# A nanobody against Heimdallarchaeum Pcc1

The nanobody covered a helix and a neighbouring strand of Heimdallarchaeum transcription factor Pcc1, a surface mixing charged and nonpolar side chains. All structures and binding changes here were computed, not measured.

Target: MIDGIEFTSRISFEDENTCKIIADSLEIETKNLVNDRAVVTINVDKKDLFLLIKAKDSVSARAAMNSYLKLIDVSLKVLQKTTEE

Starting nanobody: EVQLVESGGGLVQPGGSLRLSCAASGRTFSDYSMAWFRQAPGQEREFVAGISGSGILLLYADSVRGRFTNSRDNSKNTLYLQMNSLRAEDTAVYYCAAGLRISLAKLDDPSKYAYWGQGTLVTVSS

This is the structural model for those sequences.
């Protein structure tokens, strides 16, 4: 019986500025995704984003990872459209 | 209005551990970015660790990365700093600070924090 799952994903961006902007956007967007089935933290080190997910079971772990990867993808698309300035 | 009170400081041997707490007053604790700063005698105040209002986003000074863990419990209005593998150079007064929705780029800037605790002394000595 699984008693918990913890894993870390490393997402590398092309530069530090992009990493910081994406991390800040995740803080804003996750206000609508907070749930008690998984605990997520993000540790930023230069151009790397470390996504730590702690969940009680594999379903919750996979759901959290999918949600955050989708948010990152959306945020990158928004950033690409707004960098014309 | 936010009031911050640190606790958990003390004397510890090198290689030991301490856990600092920062109790906050206020109904909107989750709106505030929080950070730990420290100051040793004769030194400038130094950023230690920062955390976003939700508790999701974390930033650490290079000198403490991998040894210290910053966390918060918004249901208890409390910020925590778990300090492991302590060294003599970690000796300092540790301050809890709060500021409204500080971006990652400014999370280590003490001028962005409106509220400060009185500090708790950590001494790492043989």
């Amino acid at each position: 019986m699984i008693d918990g799952i913890e894993f870390t994903s490393r997402i590398s961006f092309e530069d530090e500025n992009t990493c910081k902007i994406i991390a800040d956007s995740l803080e804003i967007e996750t206000k609508n995704l907070v749930n008690d089935r998984a605990v997520v933290t993000i540790n930023v080190d230069k151009k790397d984003l470390f996504l730590l997910i702690k969940a009680k079971d594999s379903v919750s772990a996979r759901a959290a990872m999918n949600s955050y990867l989708k948010l990152i993808d959306v945020s990158l698309k928004v950033l690409q459209k707004t960098t014309e300035e | 209005e936010v009031q911050l009170v640190e606790s958990g400081g003390g004397l510890v041997q090198p290689g030991g551990s301490l856990r600092l707490s920062c109790a906050a007053s206020g109904r909107t604790f989750s709106d505030y970015s929080m950070a730990w700063f420290r100051q040793a005698p004769g030194q400038e105040r130094e950023f230690v660790a920062g955390i976003s209002g939700s508790g999701i986003l974390l930033l650490y000074a290079d000198s403490v990365r991998g040894r210290f863990t910053n966390s918060r419990d918004n249901s208890k209005n409390t910020l925590y700093l778990q300090m492991n593998s302590l060294r003599a150079e970690d000796t300092a007064v540790y301050y809890c600070a709060a500021g409204l929705r500080i971006s990652l780029a400014k999370l280590d800037d003490p001028s962005k924090y409106a509220y400060w605790g009185q500090g708790t002394l950590v001494t790492v000595s043989s």

Numbering is sequential along each chain rather than by an antibody scheme. The binder's CDR2 paired backbones with target Ile42 and Val44 on the strand, while CDR3 met Lys20 and Asp24 on the helix. Each trial edited the best binder so far, called the reference, and edits were carried forward only where stated.

## Trial 1: p.Ile56Met

Following p.Ile56Met in CDR2, the binder was predicted to bind far more tightly. Isoleucine had rested against target Thr30 and Ile42. Methionine kept Ile42, including the backbone hydrogen bond, and exchanged Thr30 for Glu27, Val40 and Tyr68. Its longer, flexible chain probably reached further between helix and strand. The variant became the reference.

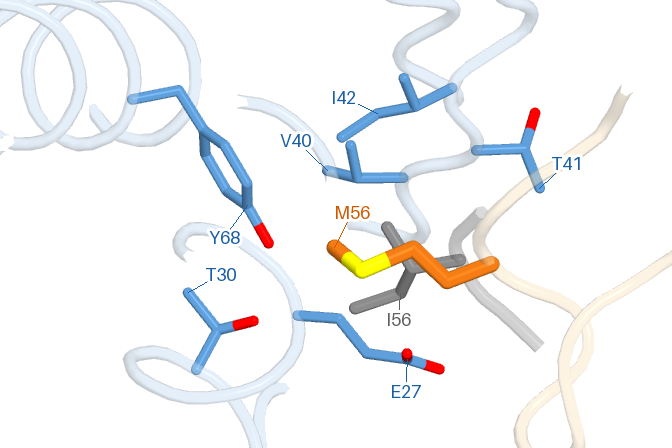
The p.Ile56Met edit near target Val40, Ile42 and Tyr68, with the old side chain gray, the new orange and target residues blue. Only one of the repeated predictions is pictured each time, with dashes for its possible hydrogen bonds; the text follows the consensus of the predictions, so the two can differ.

## Trial 2: p.Leu58Phe

As a result of p.Leu58Phe in CDR2, predicted affinity fell sharply. Leucine had touched target Asn43 while its backbone bonded to Ile42 and Val44. The variant could not be placed reliably, leaving the cause unclear.

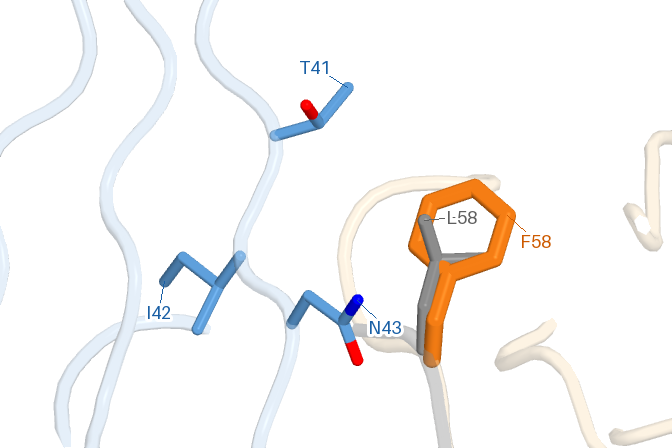
The p.Leu58Phe edit beside target Thr41, Ile42 and Asn43.

## Trial 3: p.Leu57Phe

The CDR2 edit p.Leu57Phe greatly weakened computed affinity. Leucine had bridged target Ala23 and Glu27 on the helix and Ile42 on the strand. No dependable binding arrangement emerged; a rigid ring may have been too bulky there.

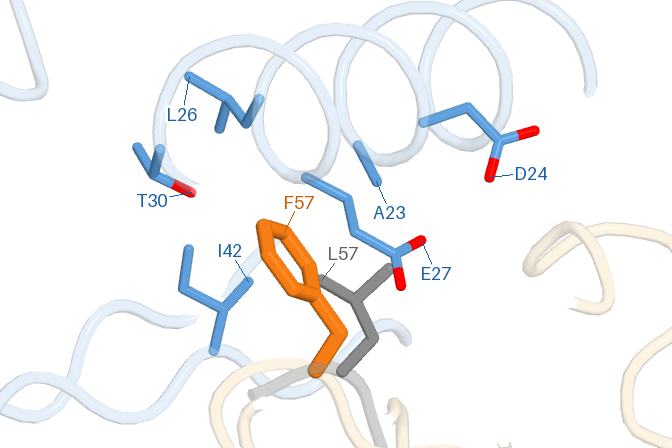
The p.Leu57Phe edit near target Ala23, Glu27 and Ile42.

## Trial 4: p.Ser52Tyr, p.Met56Trp, p.Ser103Arg, p.Leu104Tyr

Predicted affinity after these edits stood far below the reference's. Binder Ser52 had hydrogen-bonded to target Glu27, Met56 had reached Tyr68, and CDR3 residues 103 and 104 had lain near Asp24. Every replacement was larger, suggesting crowding, but the complex was too uncertain to show where.

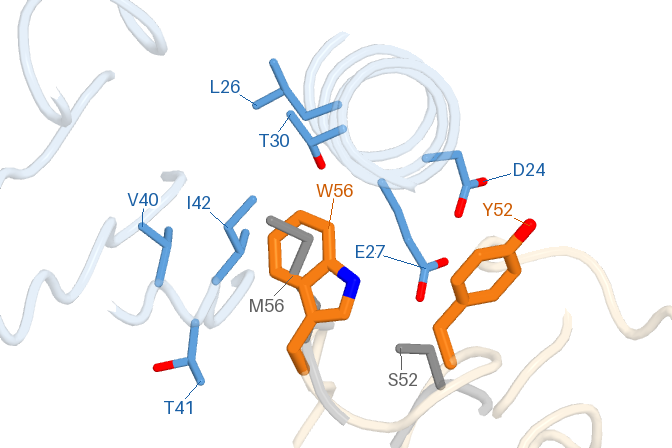
The p.Met56Trp and p.Ser52Tyr edits laid onto the reference pose near target Glu27 and Ile42.

## Trial 5: p.Leu57Ser, p.Leu58Phe, p.Leu104Ile, p.Ala105Gly

These edits left a much weaker predicted binder, with no trustworthy pose. Serine removed the nonpolar bridge between target Ala23 and Ile42, and both CDR3 edits fell near target Lys20. However, p.Leu58Phe had already been damaging alone, so the others could not be judged.

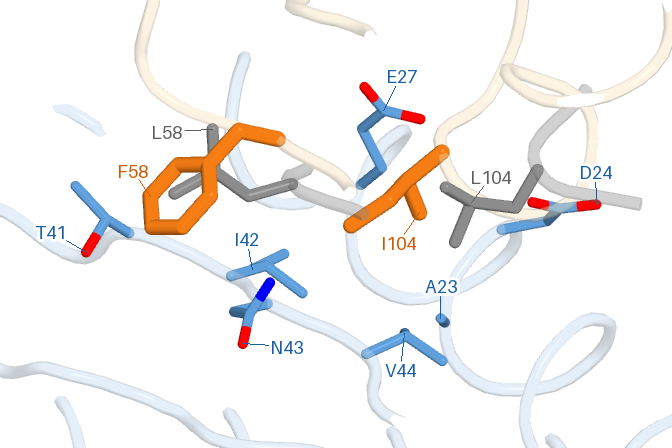
The p.Leu104Ile and p.Leu58Phe edits near target Asp24 and Asn43.

## Trial 6: p.Thr28Gly, p.Met56Leu

The binder was altered by p.Thr28Gly and p.Met56Leu, and its modelled grip tightened. Leucine retained target Val40, Ile42 and Tyr68 and traded Glu27 for the nonpolar Leu26. Binder Ser54 regained a backbone hydrogen bond to target Glu27, lost in trial 1. Position 28, in CDR1, made no lasting contact either way, so leucine was the likelier contributor, though it was not isolated. Both edits entered the reference.

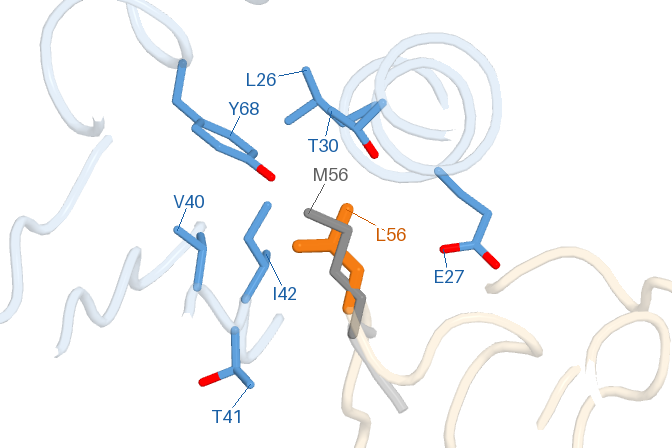
The p.Met56Leu edit among target Leu26, Val40, Ile42 and Tyr68.

## Trial 7: p.Gly53Pro, p.Leu59Phe

Following p.Gly53Pro and p.Leu59Phe in CDR2, binding was predicted to be far looser, and the pose was unresolved. The glycine backbone had hydrogen-bonded to target Glu27, while leucine had grazed Val44. Proline lacks an amide hydrogen to donate, a plausible cause, although phenylalanine may have contributed.

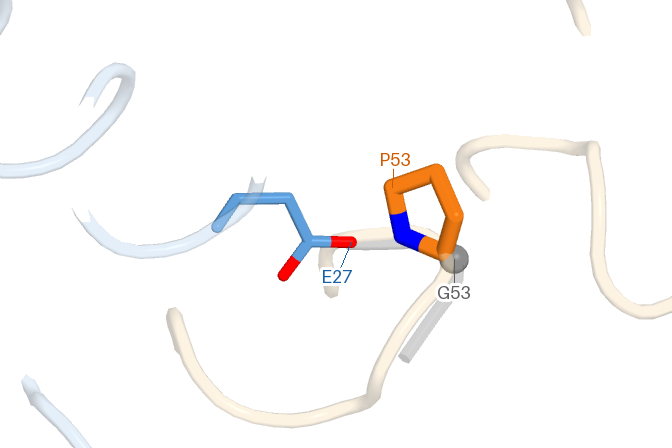
The p.Gly53Pro edit laid onto the reference pose beside target Glu27.

## Trial 8: p.Ala105Phe, p.Leu107Met, p.Pro110Arg, p.Ala114Asp

As a result of these CDR3 edits, predicted affinity increased. Ala105 had only brushed target Lys20, whereas phenylalanine lay against Asn17, Lys20 and Ile21, where lysine's carbon chain and isoleucine offered a nonpolar bed. Binder Leu104 exchanged target Val44 for Ala23. The other edited positions made no persistent contact, which pointed to the ring without proving its role. All four edits joined the reference.

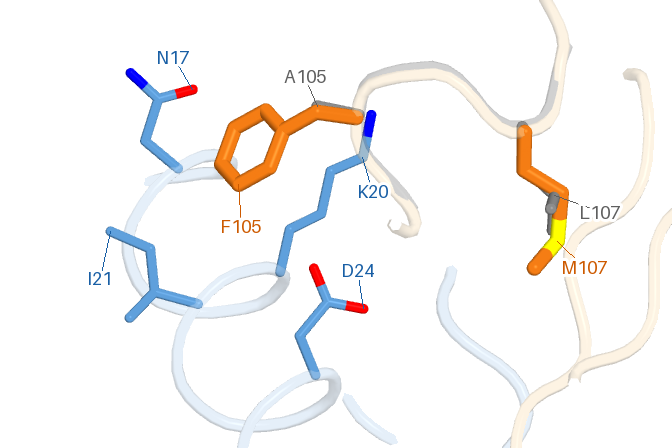
The p.Ala105Phe and p.Leu107Met edits, with target Asn17, Lys20 and Ile21.

## Trial 9: p.Leu56Val, p.Ser103Arg

Together, p.Leu56Val and p.Ser103Arg greatly weakened modelled affinity. Valine held target Ile42 and touched Glu27 but lost Leu26, Val40, Thr41 and Tyr68, apparently being too short. Arginine, like serine, only skimmed target Asp24 despite its complementary charge.

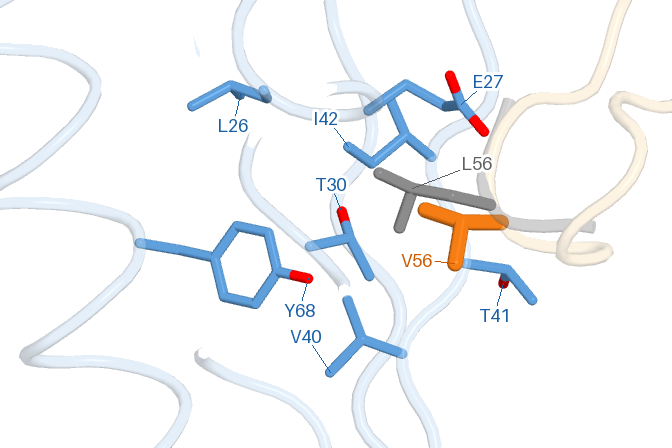
The p.Leu56Val edit near target Leu26, Val40, Ile42 and Tyr68.

## Trial 10: p.Gly53Asp, p.Leu56Ser, p.Leu59Met, p.Leu104Tyr

Computed affinity after these edits stood far below the reference's, with no credible pose. Aspartate put negative charge near target Glu27, and serine withdrew nonpolar bulk from Leu26 and Val40. Either could have hurt, as could replacing the leucines that met target Val44 and Asp24.

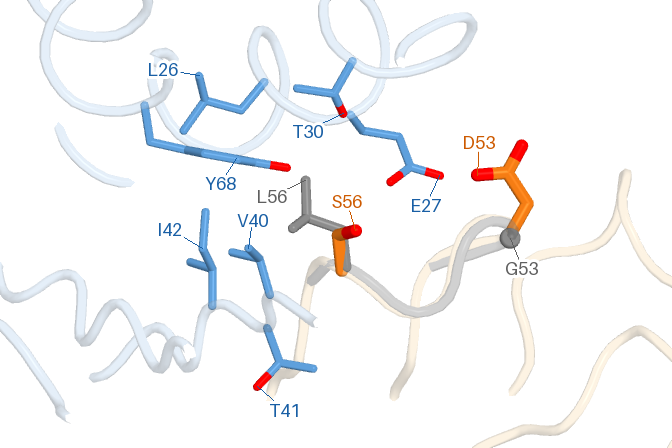
The p.Leu56Ser and p.Gly53Asp edits laid onto the reference pose near target Leu26, Glu27 and Val40.

## Trial 11: p.Gly53Ser

The edit p.Gly53Ser left a predicted binder about as good as the reference. A side-chain hydrogen bond to target Glu27 replaced glycine's backbone bond, apparently an even exchange. Glycine was retained.

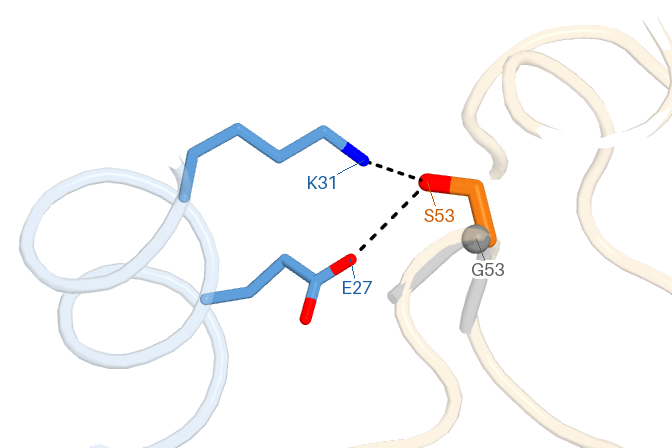
The p.Gly53Ser edit beside target Glu27 and Lys31.

## Trial 12: p.Ser52Ala, p.Leu57Ala

The binder was altered by p.Ser52Ala and p.Leu57Ala, and its predicted grip loosened greatly. One removed the hydroxyl bonded to target Glu27; the other shortened the side chain spanning Ala23 and Ile42. No reliable complex emerged, and the effects could not be separated.

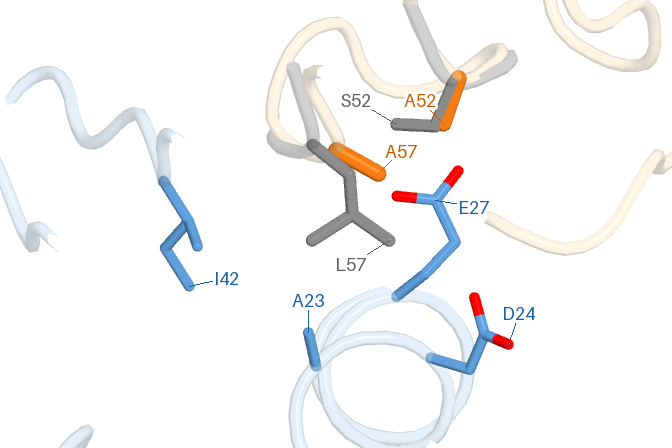
The p.Leu57Ala and p.Ser52Ala edits laid onto the reference pose near target Ala23, Glu27 and Ile42.

## Trial 13: p.Leu56Tyr, p.Leu57His, p.Leu58Tyr, p.Phe105Val

Following these edits, the binder was expected to bind far less tightly, and its placement was uncertain. Rings replaced the leucines around target Ile42, perhaps overfilling that region, while valine offered less surface to target Asn17, Lys20 and Ile21.

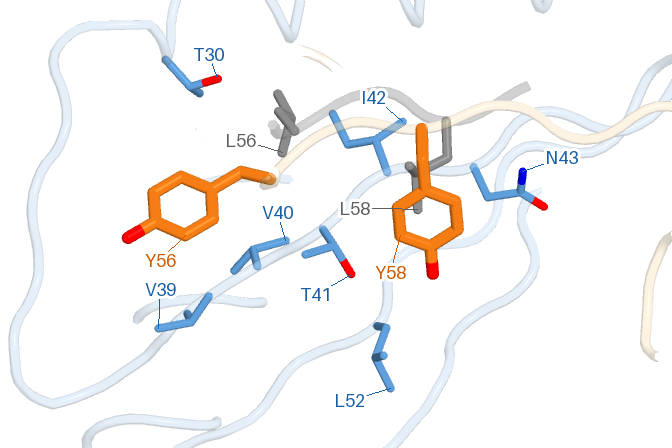
The p.Leu56Tyr and p.Leu58Tyr edits near target Val40, Ile42 and Asn43.

## Trial 14: p.Ser54Asn, p.Leu58Phe, p.Ser103Asn, p.Leu104Ile

As a result of these edits, computed affinity dropped steeply. This time Phe58 kept its backbone bonds and touched target Thr41 and Asn43, so the ring could be accommodated. Ile104 traded target Ala23 for Val44, and Asn103 stayed peripheral. Asn54 still bonded to target Glu27, but binder residues 52 and 54 each lost a hydrogen bond to it, and Leu56 lost target Leu26 and Val40. CDR2 seemed less well seated.

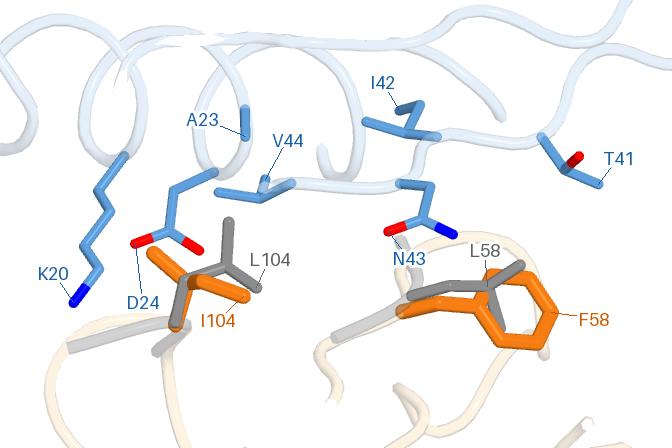
The p.Leu104Ile and p.Leu58Phe edits near target Asp24, Thr41 and Asn43.

## Trial 15: p.Ser52Leu

The edit p.Ser52Leu severely weakened predicted affinity and left the pose undetermined. Leucine could not reproduce serine's hydrogen bond to target Glu27. Alongside the tyrosine and alanine variants, this suggested a need for both small size and a hydroxyl.

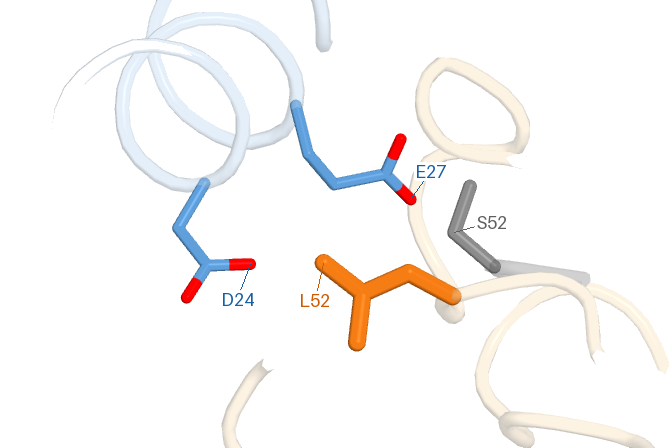
The p.Ser52Leu edit laid onto the reference pose beside target Asp24 and Glu27.

## Trial 16: p.Leu56Ile, p.Leu57Thr

Modelled affinity after p.Leu56Ile and p.Leu57Thr stood far below the reference's. The binder shifted, and both positions left target Ile42 for the helix: isoleucine met Lys20 and Asp24, while threonine touched Ile21 and hydrogen-bonded to Asp24. These contacts apparently could not replace the strand pairing at 56.

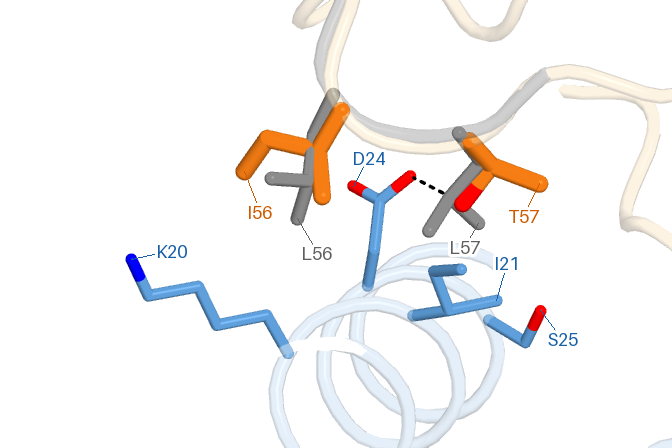
The p.Leu56Ile and p.Leu57Thr edits near target Lys20, Ile21 and Asp24, with the old binder laid onto the new pose.

## Trial 17: p.Leu56Ile, p.Phe105Leu

The pair p.Leu56Ile and p.Phe105Leu left a much weaker predicted binder. Leu105 preserved the contacts with target Asn17, Lys20 and Ile21, but Ile56 reverted to Thr30 and Ile42, losing Leu26, Val40, Thr41 and Tyr68. As with valine, branching next to the backbone probably limited its reach.

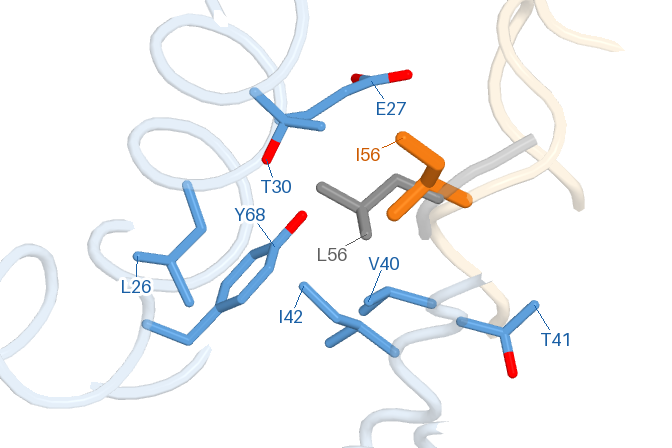
The p.Leu56Ile edit near target Thr30, Val40, Ile42 and Tyr68.

## Trial 18: p.Gly53Ser, p.Phe105Pro

The binder was altered by p.Gly53Ser and p.Phe105Pro, and its computed grip loosened. Serine again bonded to target Glu27, while proline kept Lys20 but lost Asn17 and Ile21. Since p.Gly53Ser alone had changed little, proline was the probable cause.

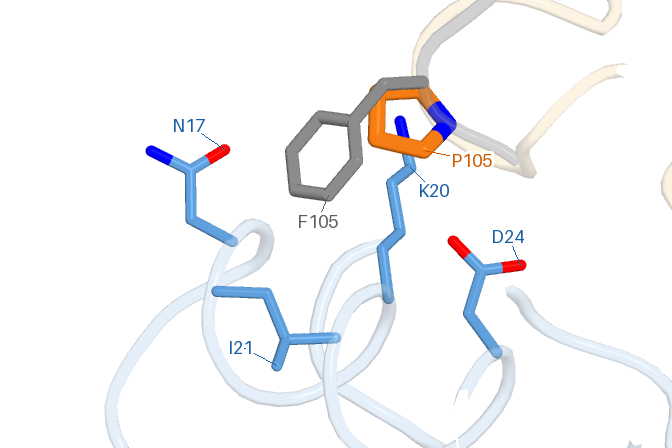
The p.Phe105Pro edit beside target Asn17, Lys20 and Ile21.

## The final design

The best design came from trial 8 and was predicted to bind far more tightly than the start, with a confidently modelled interface. It carried p.Thr28Gly, p.Ile56Leu, p.Ala105Phe, p.Leu107Met, p.Pro110Arg and p.Ala114Asp.

Final nanobody: EVQLVESGGGLVQPGGSLRLSCAASGRGFSDYSMAWFRQAPGQEREFVAGISGSGLLLLYADSVRGRFTNSRDNSKNTLYLQMNSLRAEDTAVYYCAAGLRISLFKMDDRSKYDYWGQGTLVTVSS

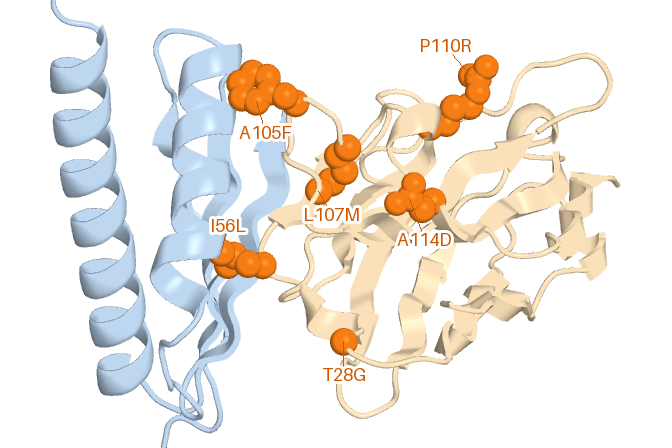
The final complex, with the target pale blue, the binder pale orange and side chains differing from the start as orange spheres.

## What the target asked of a binder

The predictions favored a CDR2 paired with target Ile42 and Val44 through the backbones of binder residues 56 and 58. Position 56 needed leucine or methionine, nonpolar and able to reach target Val40 and Tyr68. Leucine remained the choice at 57 and 58. Target Glu27 was best served by small hydrogen-bond donors: binder Ser52, Ser54, and glycine or serine at 53.

In CDR3, the favored design set Leu104 against target Lys20, Ala23 and Asp24, and a broad nonpolar side chain at 105 over Asn17, Lys20 and Ile21. Framework Arg65 and Asp62, never edited, formed salt bridges with target Asp45 and Lys46, respectively.

The predictions argued against leucine at 52, isoleucine or valine at 56, phenylalanine at 57 or 58, and proline at 105. Rings at 56 and smaller residues at 57 also fared poorly, though only in combination with other edits.